Interviewer: The target is a DUF6817 domain-containing protein from Vibrio: MDKNKVYGRHHTSHLVHTAKILSDNGCNAATVVAGALHSLYDDAPMYGNKGANYNDRDTIIDIVGRDVEQLIFLYSKVHTARDFKQISSNDGGFVIHTENGDILLSDSELNCLADILLSDMIEQIVWCVDHKKLFTIEEAQEHLAKLVEVSQYATLSIRQLFDRYWKMSCAQA

The starting nanobody, numbered sequentially along its chain, is: QVQLVESGGGLVQVGGSLRLSCVVSGSSYSLIMMGWYRQAPGKRREMVADIYSSGDIDYAGSVKGRFTISRDNAKKTSYLQMNNVKPEDTGVYYCRLLREGDYWGQGTQVTVSS

Backbone model:
Amino acid sequence: MDKNKVYGRHHTSHLVHTAKILSDNGCNAATVVAGALHSLYDDAPMYGNKGANYNDRDTIIDIVGRDVEQLIFLYSKVHTARDFKQISSNDGGFVIHTENGDILLSDSELNCLADILLSDMIEQIVWCVDHKKLFTIEEAQEHLAKLVEVSQYATLSIRQLFDRYWKMSCAQA
Amino acid sequence: QVQLVESGGGLVQVGGSLRLSCVVSGSSYSLIMMGWYRQAPGKRREMVADIYSSGDIDYAGSVKGRFTISRDNAKKTSYLQMNNVKPEDTGVYYCRLLREGDYWGQGTQVTVSS
Repeated sequence: MDKNKVYGRHHTSHLVHTAKILSDNGCNAATVVAGALHSLYDDAPMYGNKGANYNDRDTIIDIVGRDVEQLIFLYSKVHTARDFKQISSNDGGFVIHTENGDILLSDSELNCLADILLSDMIEQIVWCVDHKKLFTIEEAQEHLAKLVEVSQYATLSIRQLFDRYWKMSCAQA
Repeated sequence: QVQLVESGGGLVQVGGSLRLSCVVSGSSYSLIMMGWYRQAPGKRREMVADIYSSGDIDYAGSVKGRFTISRDNAKKTSYLQMNNVKPEDTGVYYCRLLREGDYWGQGTQVTVSS
């Protein structure tokens, strides 16, 4: 049996559901596709899927387009809630100060990355709550609490989605 | 109602130390996150440090290694120990509490002088 199936979850299922959250909440096509592929560069091999490395970027651009590939690449560099707590603004954009170096972002790129990160994490948190052995409500609440800062950079629909889950977690705890 | 009271601000010499305290009153439930934020003149309010009920801590890169956040759950108090302060640490420091709502203190001024 595939090791990635031992606990009833395939990584591909997570990726598809992340993209569905983004699509259902009105995110543009580039963001939705980037959400489906958000782990392409670094995380996919860990889950037993074929991935890519940064030498493959031109090939990936040819397949999915420059805008999609750019979001996937940026997400491989900026993919934790902590990264969003280290933002400074400059004329015409933002700088995220990560442990792997500074990342320059346009307003639009920042919004898309926040949308992808929130959808990625909400999908995992909800799944882990539904499969009781992984998260208690209190653990889910703490994970959502860490995303509060990210939510202020998200598009309105994704921020409203986050707020609904946050409110639900507080009501049940 | 929930109230957050900061104390310990003031004037401090470059390279010196200062300890800020924030006492939460009016809360009977667990405090998910207690944090410290600061705002320098003409700048946005920025995170300095967050401490979660699990013990997880996040620091701003500009203060890591110099500042230490801690909490005393029995006293419903968070502390920010500021060591080796720099002129860029000058600003108003706000206590933040996250539970079912997002609560902020009134702020305490910290001024770093040469």

Designer: Every structure and binding outcome here is a prediction, with no experimental measurement behind it.

Interviewer: The first candidate combines S54N and R96S. The binder's Ser54, in CDR2, hydrogen-bonds to target Glu142, and its Arg96, in CDR3, forms a salt bridge with target Glu149. Does the pair reduce binding?

Designer: Yes, predicted binding falls sharply. No reliable bound arrangement emerges, and the effects of the two replacements can't be separated. The starting design remains the parent, the best so far and the one we build on.

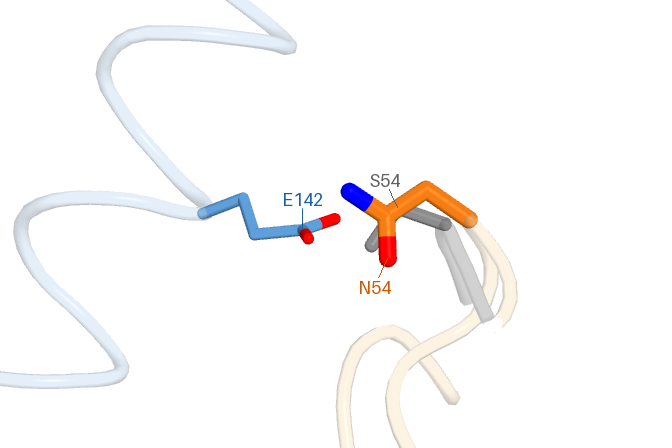
S54N overlaid on the parent's pose near Glu142, with the old side chain gray, the new one orange and the target blue. Dashes in these pictures mark polar contacts in a single prediction; some don't hold up in repeat predictions, and the text doesn't count them.

Interviewer: R96K alone keeps a positive charge opposite target Glu149. In which direction does it push binding?

Designer: Steeply downward in the prediction, leaving the binder's placement uncertain. Charge alone seems insufficient; the bridge may need arginine's reach and broad guanidinium group.

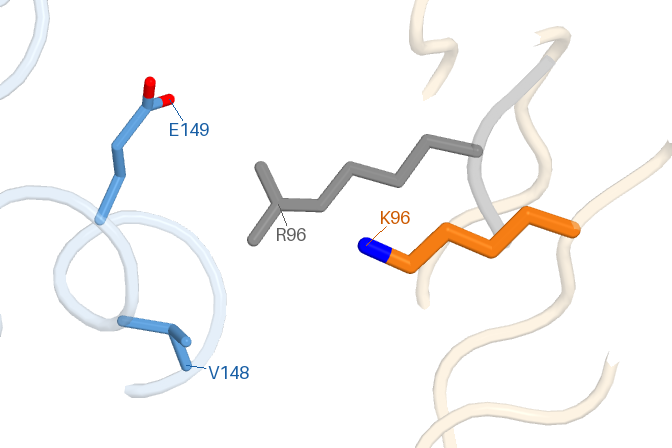
R96K beside target Val148 and Glu149.

Interviewer: R96D makes that same partner of Glu149 acidic. Would this candidate outcompete the parent?

Designer: No, it is expected to lose badly. It has no convincing docked position, plausibly because attraction to Glu149 becomes repulsion.

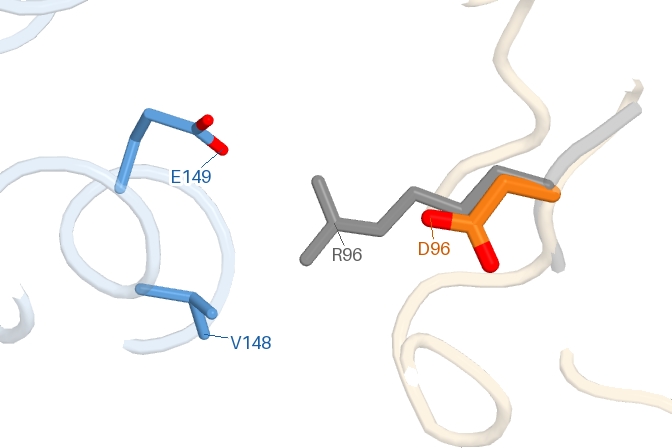
R96D overlaid on the parent's pose, with target Val148 and Glu149.

Interviewer: The binder's Ser30, in CDR1, has no consistent target contact. Would S30R strengthen the grip?

Designer: Yes, it strengthens predicted binding, and this becomes the parent. Arg30 just grazes target Glu138, so a longer, positive side chain may add attraction that serine can't supply.

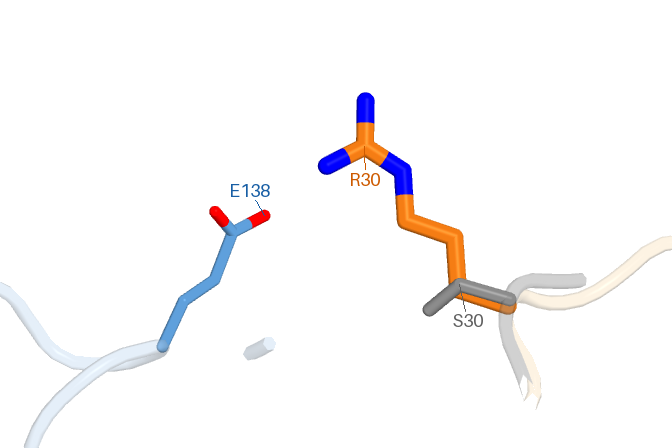
S30R beside target Glu138.

Interviewer: Next come R96M and E100I in CDR3, where Arg96 bridges to target Glu149 and Glu100 rests against target Cys170. Do they reduce binding?

Designer: Yes, computed binding drops heavily, with no dependable pose. Methionine can't form the salt bridge, a likely cause, though E100I may contribute.

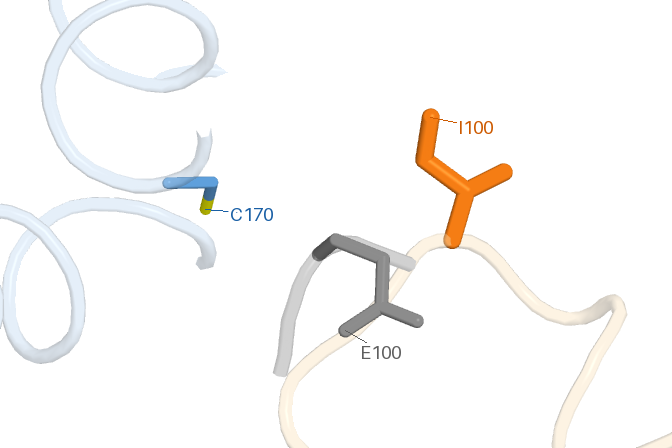
E100I overlaid on the parent's pose, with target Cys170.

Interviewer: Ile32, in CDR1, lies against target Gln141 and Trp166. Which way does I32T push binding?

Designer: Downward, by prediction. Threonine only brushes target Gln141, Glu142 and Ala145, and loses Trp166. A smaller, more polar side chain probably covers that aromatic surface poorly.

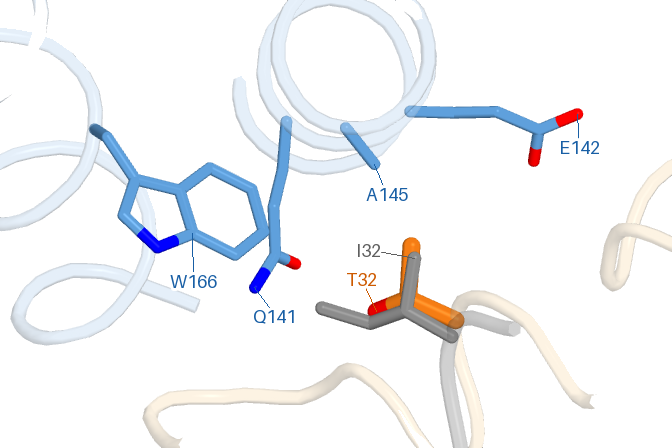
I32T among target Gln141, Glu142, Ala145 and Trp166.

Interviewer: Asp58, in CDR2, forms salt bridges with target Arg82 and Lys85. Would a D58N candidate outcompete the parent?

Designer: No, it is predicted to lose by a wide margin. Asparagine hardly reaches either partner, and binder Ser54 loses its backbone hydrogen bond to target Glu142. Binder Tyr37 gains a hydrogen bond to target Glu149, and binder Arg44 meets target Phe94, but these don't compensate. With the side chain's shape nearly unchanged, the missing charge is the likely cause.

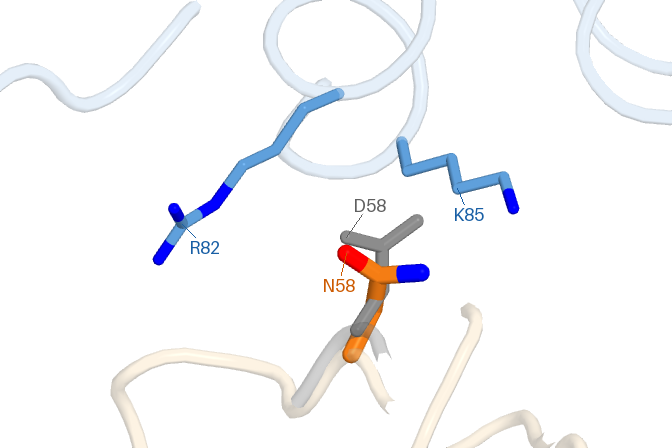
D58N beside target Arg82 and Lys85.

Interviewer: Ser53, in CDR2, hydrogen-bonds to target Glu142, while Arg99, in CDR3, skims target Trp166 and Cys170. Would S53H with R99L strengthen the grip?

Designer: Yes, modelled binding improves, and both pass into the new parent. His53 only grazes Glu142, Leu99 keeps the same light contacts, and binder Glu100 gains a backbone hydrogen bond to Trp166. Leucine may suit that nonpolar patch better, but neither replacement can be credited alone.

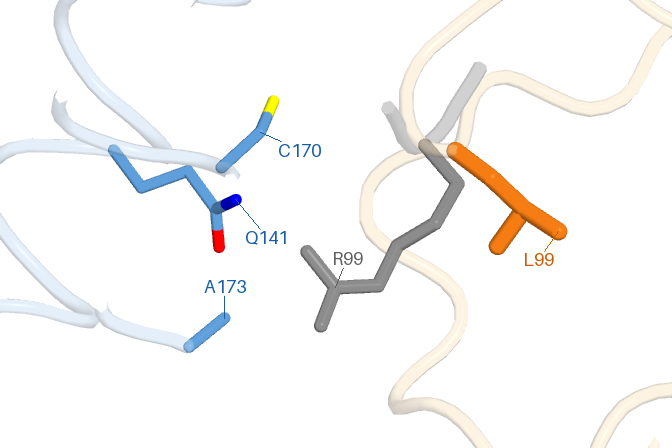
R99L with target Gln141, Cys170 and Ala173.

Interviewer: In this parent, Ile32 still sits against target Gln141 and Trp166. Does I32T reduce binding here?

Designer: Yes, predicted binding falls again. Threonine makes the same faint contacts with target Gln141, Glu142 and Ala145, supporting the idea that isoleucine's packing against Trp166 matters.

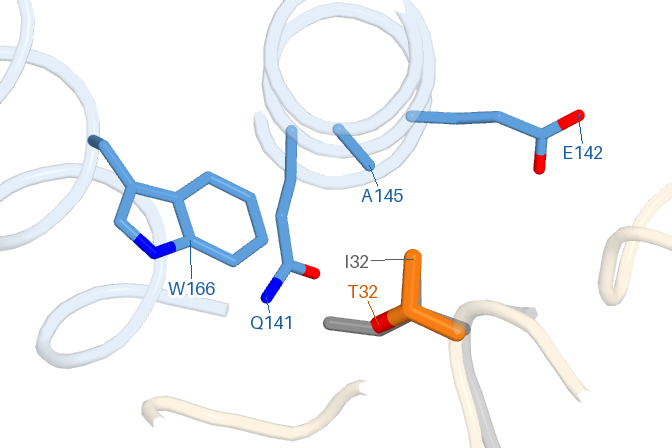
I32T with target Gln141, Glu142, Ala145 and Trp166.

Interviewer: The binder's Asp58 now leans on target Arg82 and bridges to target Lys85. In which direction does D58P push binding?

Designer: Far downward in the prediction, with no trustworthy placement. Proline removes the negative charge, as asparagine does, and may also distort the backbone.

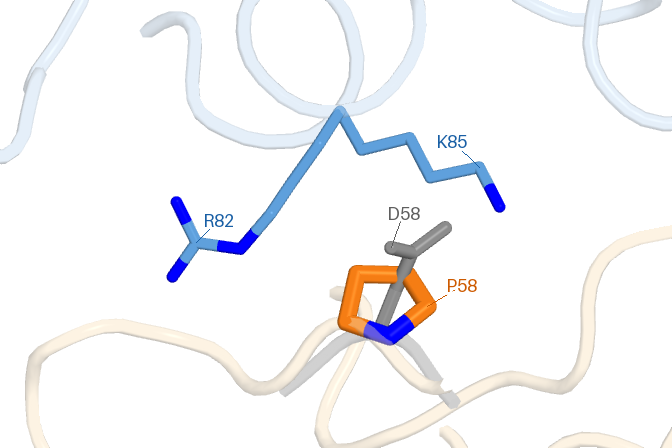
D58P overlaid on the parent's pose, with target Arg82 and Lys85.

Interviewer: I32F changes the residue against target Gln141 and Trp166, while R96E changes the partner of target Glu149. Would a candidate with both outcompete the parent?

Designer: No, it is expected to fall far behind, and its binding position is unresolved. Repulsion from Glu149 could be enough, as with R96D, so phenylalanine's own effect stays unknown.

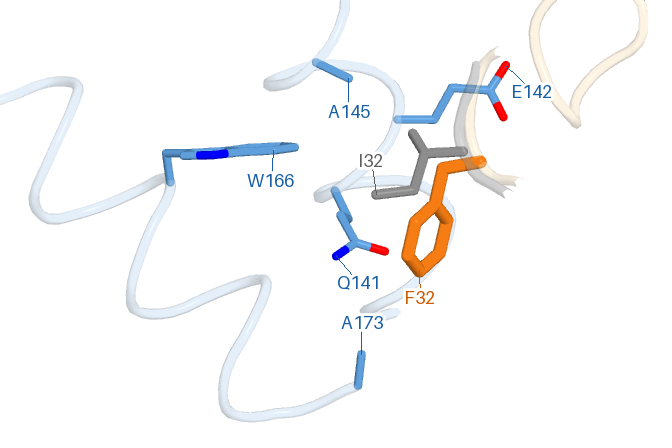
I32F overlaid on the parent's pose, with target Gln141, Glu142, Ala145, Trp166 and Ala173.

Interviewer: The binder's Ser54 holds target Glu142 through backbone and side-chain hydrogen bonds. Would S54H strengthen the grip?

Designer: No, the predicted grip weakens greatly. Histidine keeps those bonds and adds packing against Glu142, although binder Glu100 loses its backbone bond to target Trp166. The local contacts don't explain so large a loss; perhaps the extra bulk shifts the binder.

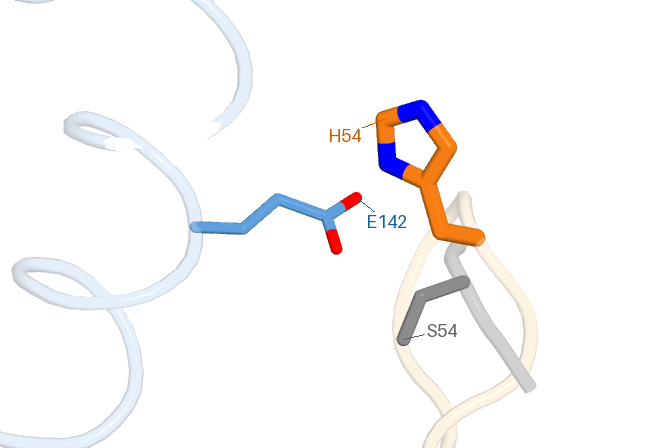
S54H beside target Glu142.

Interviewer: Tyr59, in CDR2, makes a backbone hydrogen bond to target Arg82. Does Y59G reduce binding?

Designer: No, it increases predicted binding, and this becomes the parent. Gly59 only skims target Arg82 and Gln86. The binder's framework Met47 now packs against Gln86, while its Arg96 comes near the like-charged target Lys85. Removing the ring may let the binder settle differently, but the contacts don't clearly explain the gain.

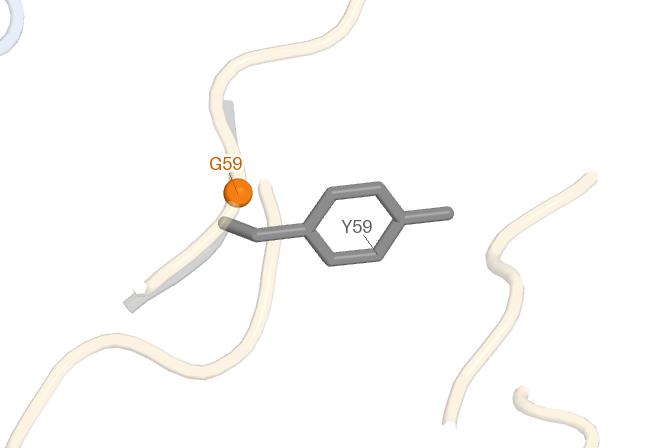
Y59G, with no target residue near enough to draw.

Interviewer: Ser28, in CDR1, has no lasting target contact. The binder's Glu100 has its backbone bond to target Trp166 and rests on target Cys170. Which way do S28T and E100D together push binding?

Designer: Nowhere much; predicted binding stays about level, so the parent is kept. Thr28 remains unengaged and Asp100 preserves both interactions, suggesting they don't need glutamate's extra length.

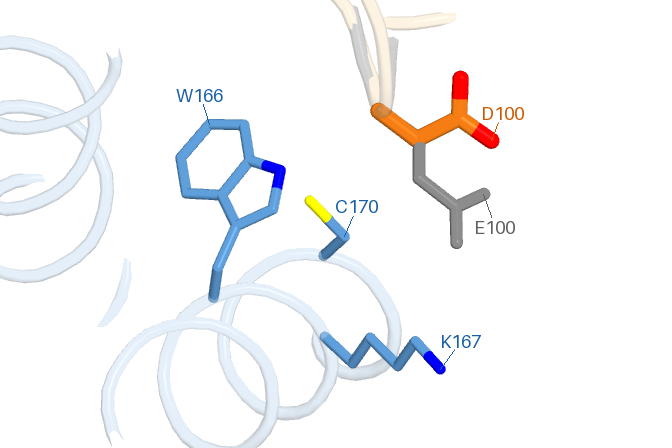
E100D with target Trp166, Lys167 and Cys170.

Interviewer: Asp56, in CDR2, bridges to target Lys146 near the like-charged target Glu142. The binder's Arg96 bridges to target Glu149 near target Lys85. Would D56T with R96T outcompete the parent?

Designer: No, it is predicted to lose heavily, and no clear pose emerges. Losing the bridges probably outweighs any relief from repulsion, though D56T's share is unknown.

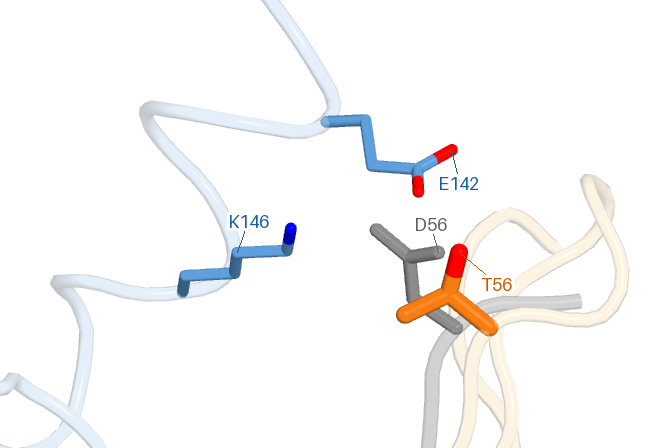
D56T overlaid on the parent's pose, with target Glu142 and Lys146.

Interviewer: Which design comes out best overall?

Designer: The one carrying S30R, S53H, Y59G and R99L. It is predicted to bind far better than the start, with a confidently modelled interface. Its sequence is: QVQLVESGGGLVQVGGSLRLSCVVSGSSYRLIMMGWYRQAPGKRREMVADIYHSGDIDGAGSVKGRFTISRDNAKKTSYLQMNNVKPEDTGVYYCRLLLEGDYWGQGTQVTVSS

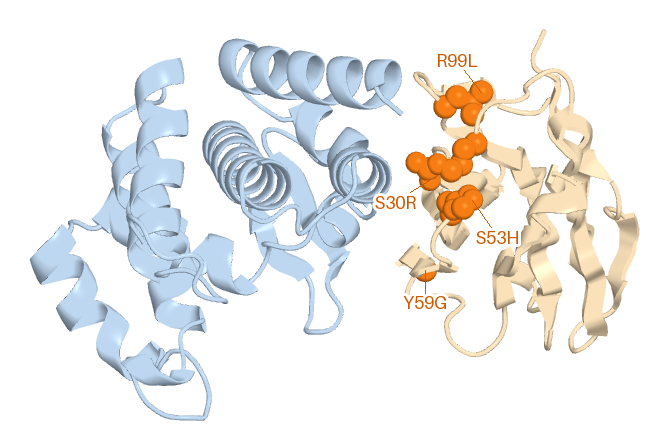
The whole final complex, with the target pale blue, the binder pale orange and side chains that differ from the start as orange spheres.

Interviewer: So what does this target want from a binder?

Designer: The predictions favor matched charges, above all binder Arg96 opposite target Glu149 and binder Asp58 beside target Arg82 and Lys85. The binder's Asp50 and Asp56 add bridges to target Lys85 and Lys146, respectively, though neither is changed alone. Arginine is also favored at binder position 30, where it ends up packing against target Glu138 and hydrogen-bonding to target Gln141.

They also favor nonpolar cover for target Trp166, supplied by binder Ile32 and Leu98, and a small hydrogen-bonding serine at binder position 54, facing target Glu142. Binder Met47 and Tyr52 both engage target Lys85, but like Leu98 they are never varied. Binder position 59 does better with glycine than tyrosine, and position 100 appears to accept either acidic residue.

On these predictions, avoid replacing the binder's Arg96, even with lysine, removing the charge at 58, putting threonine at 32, or enlarging 54 to histidine.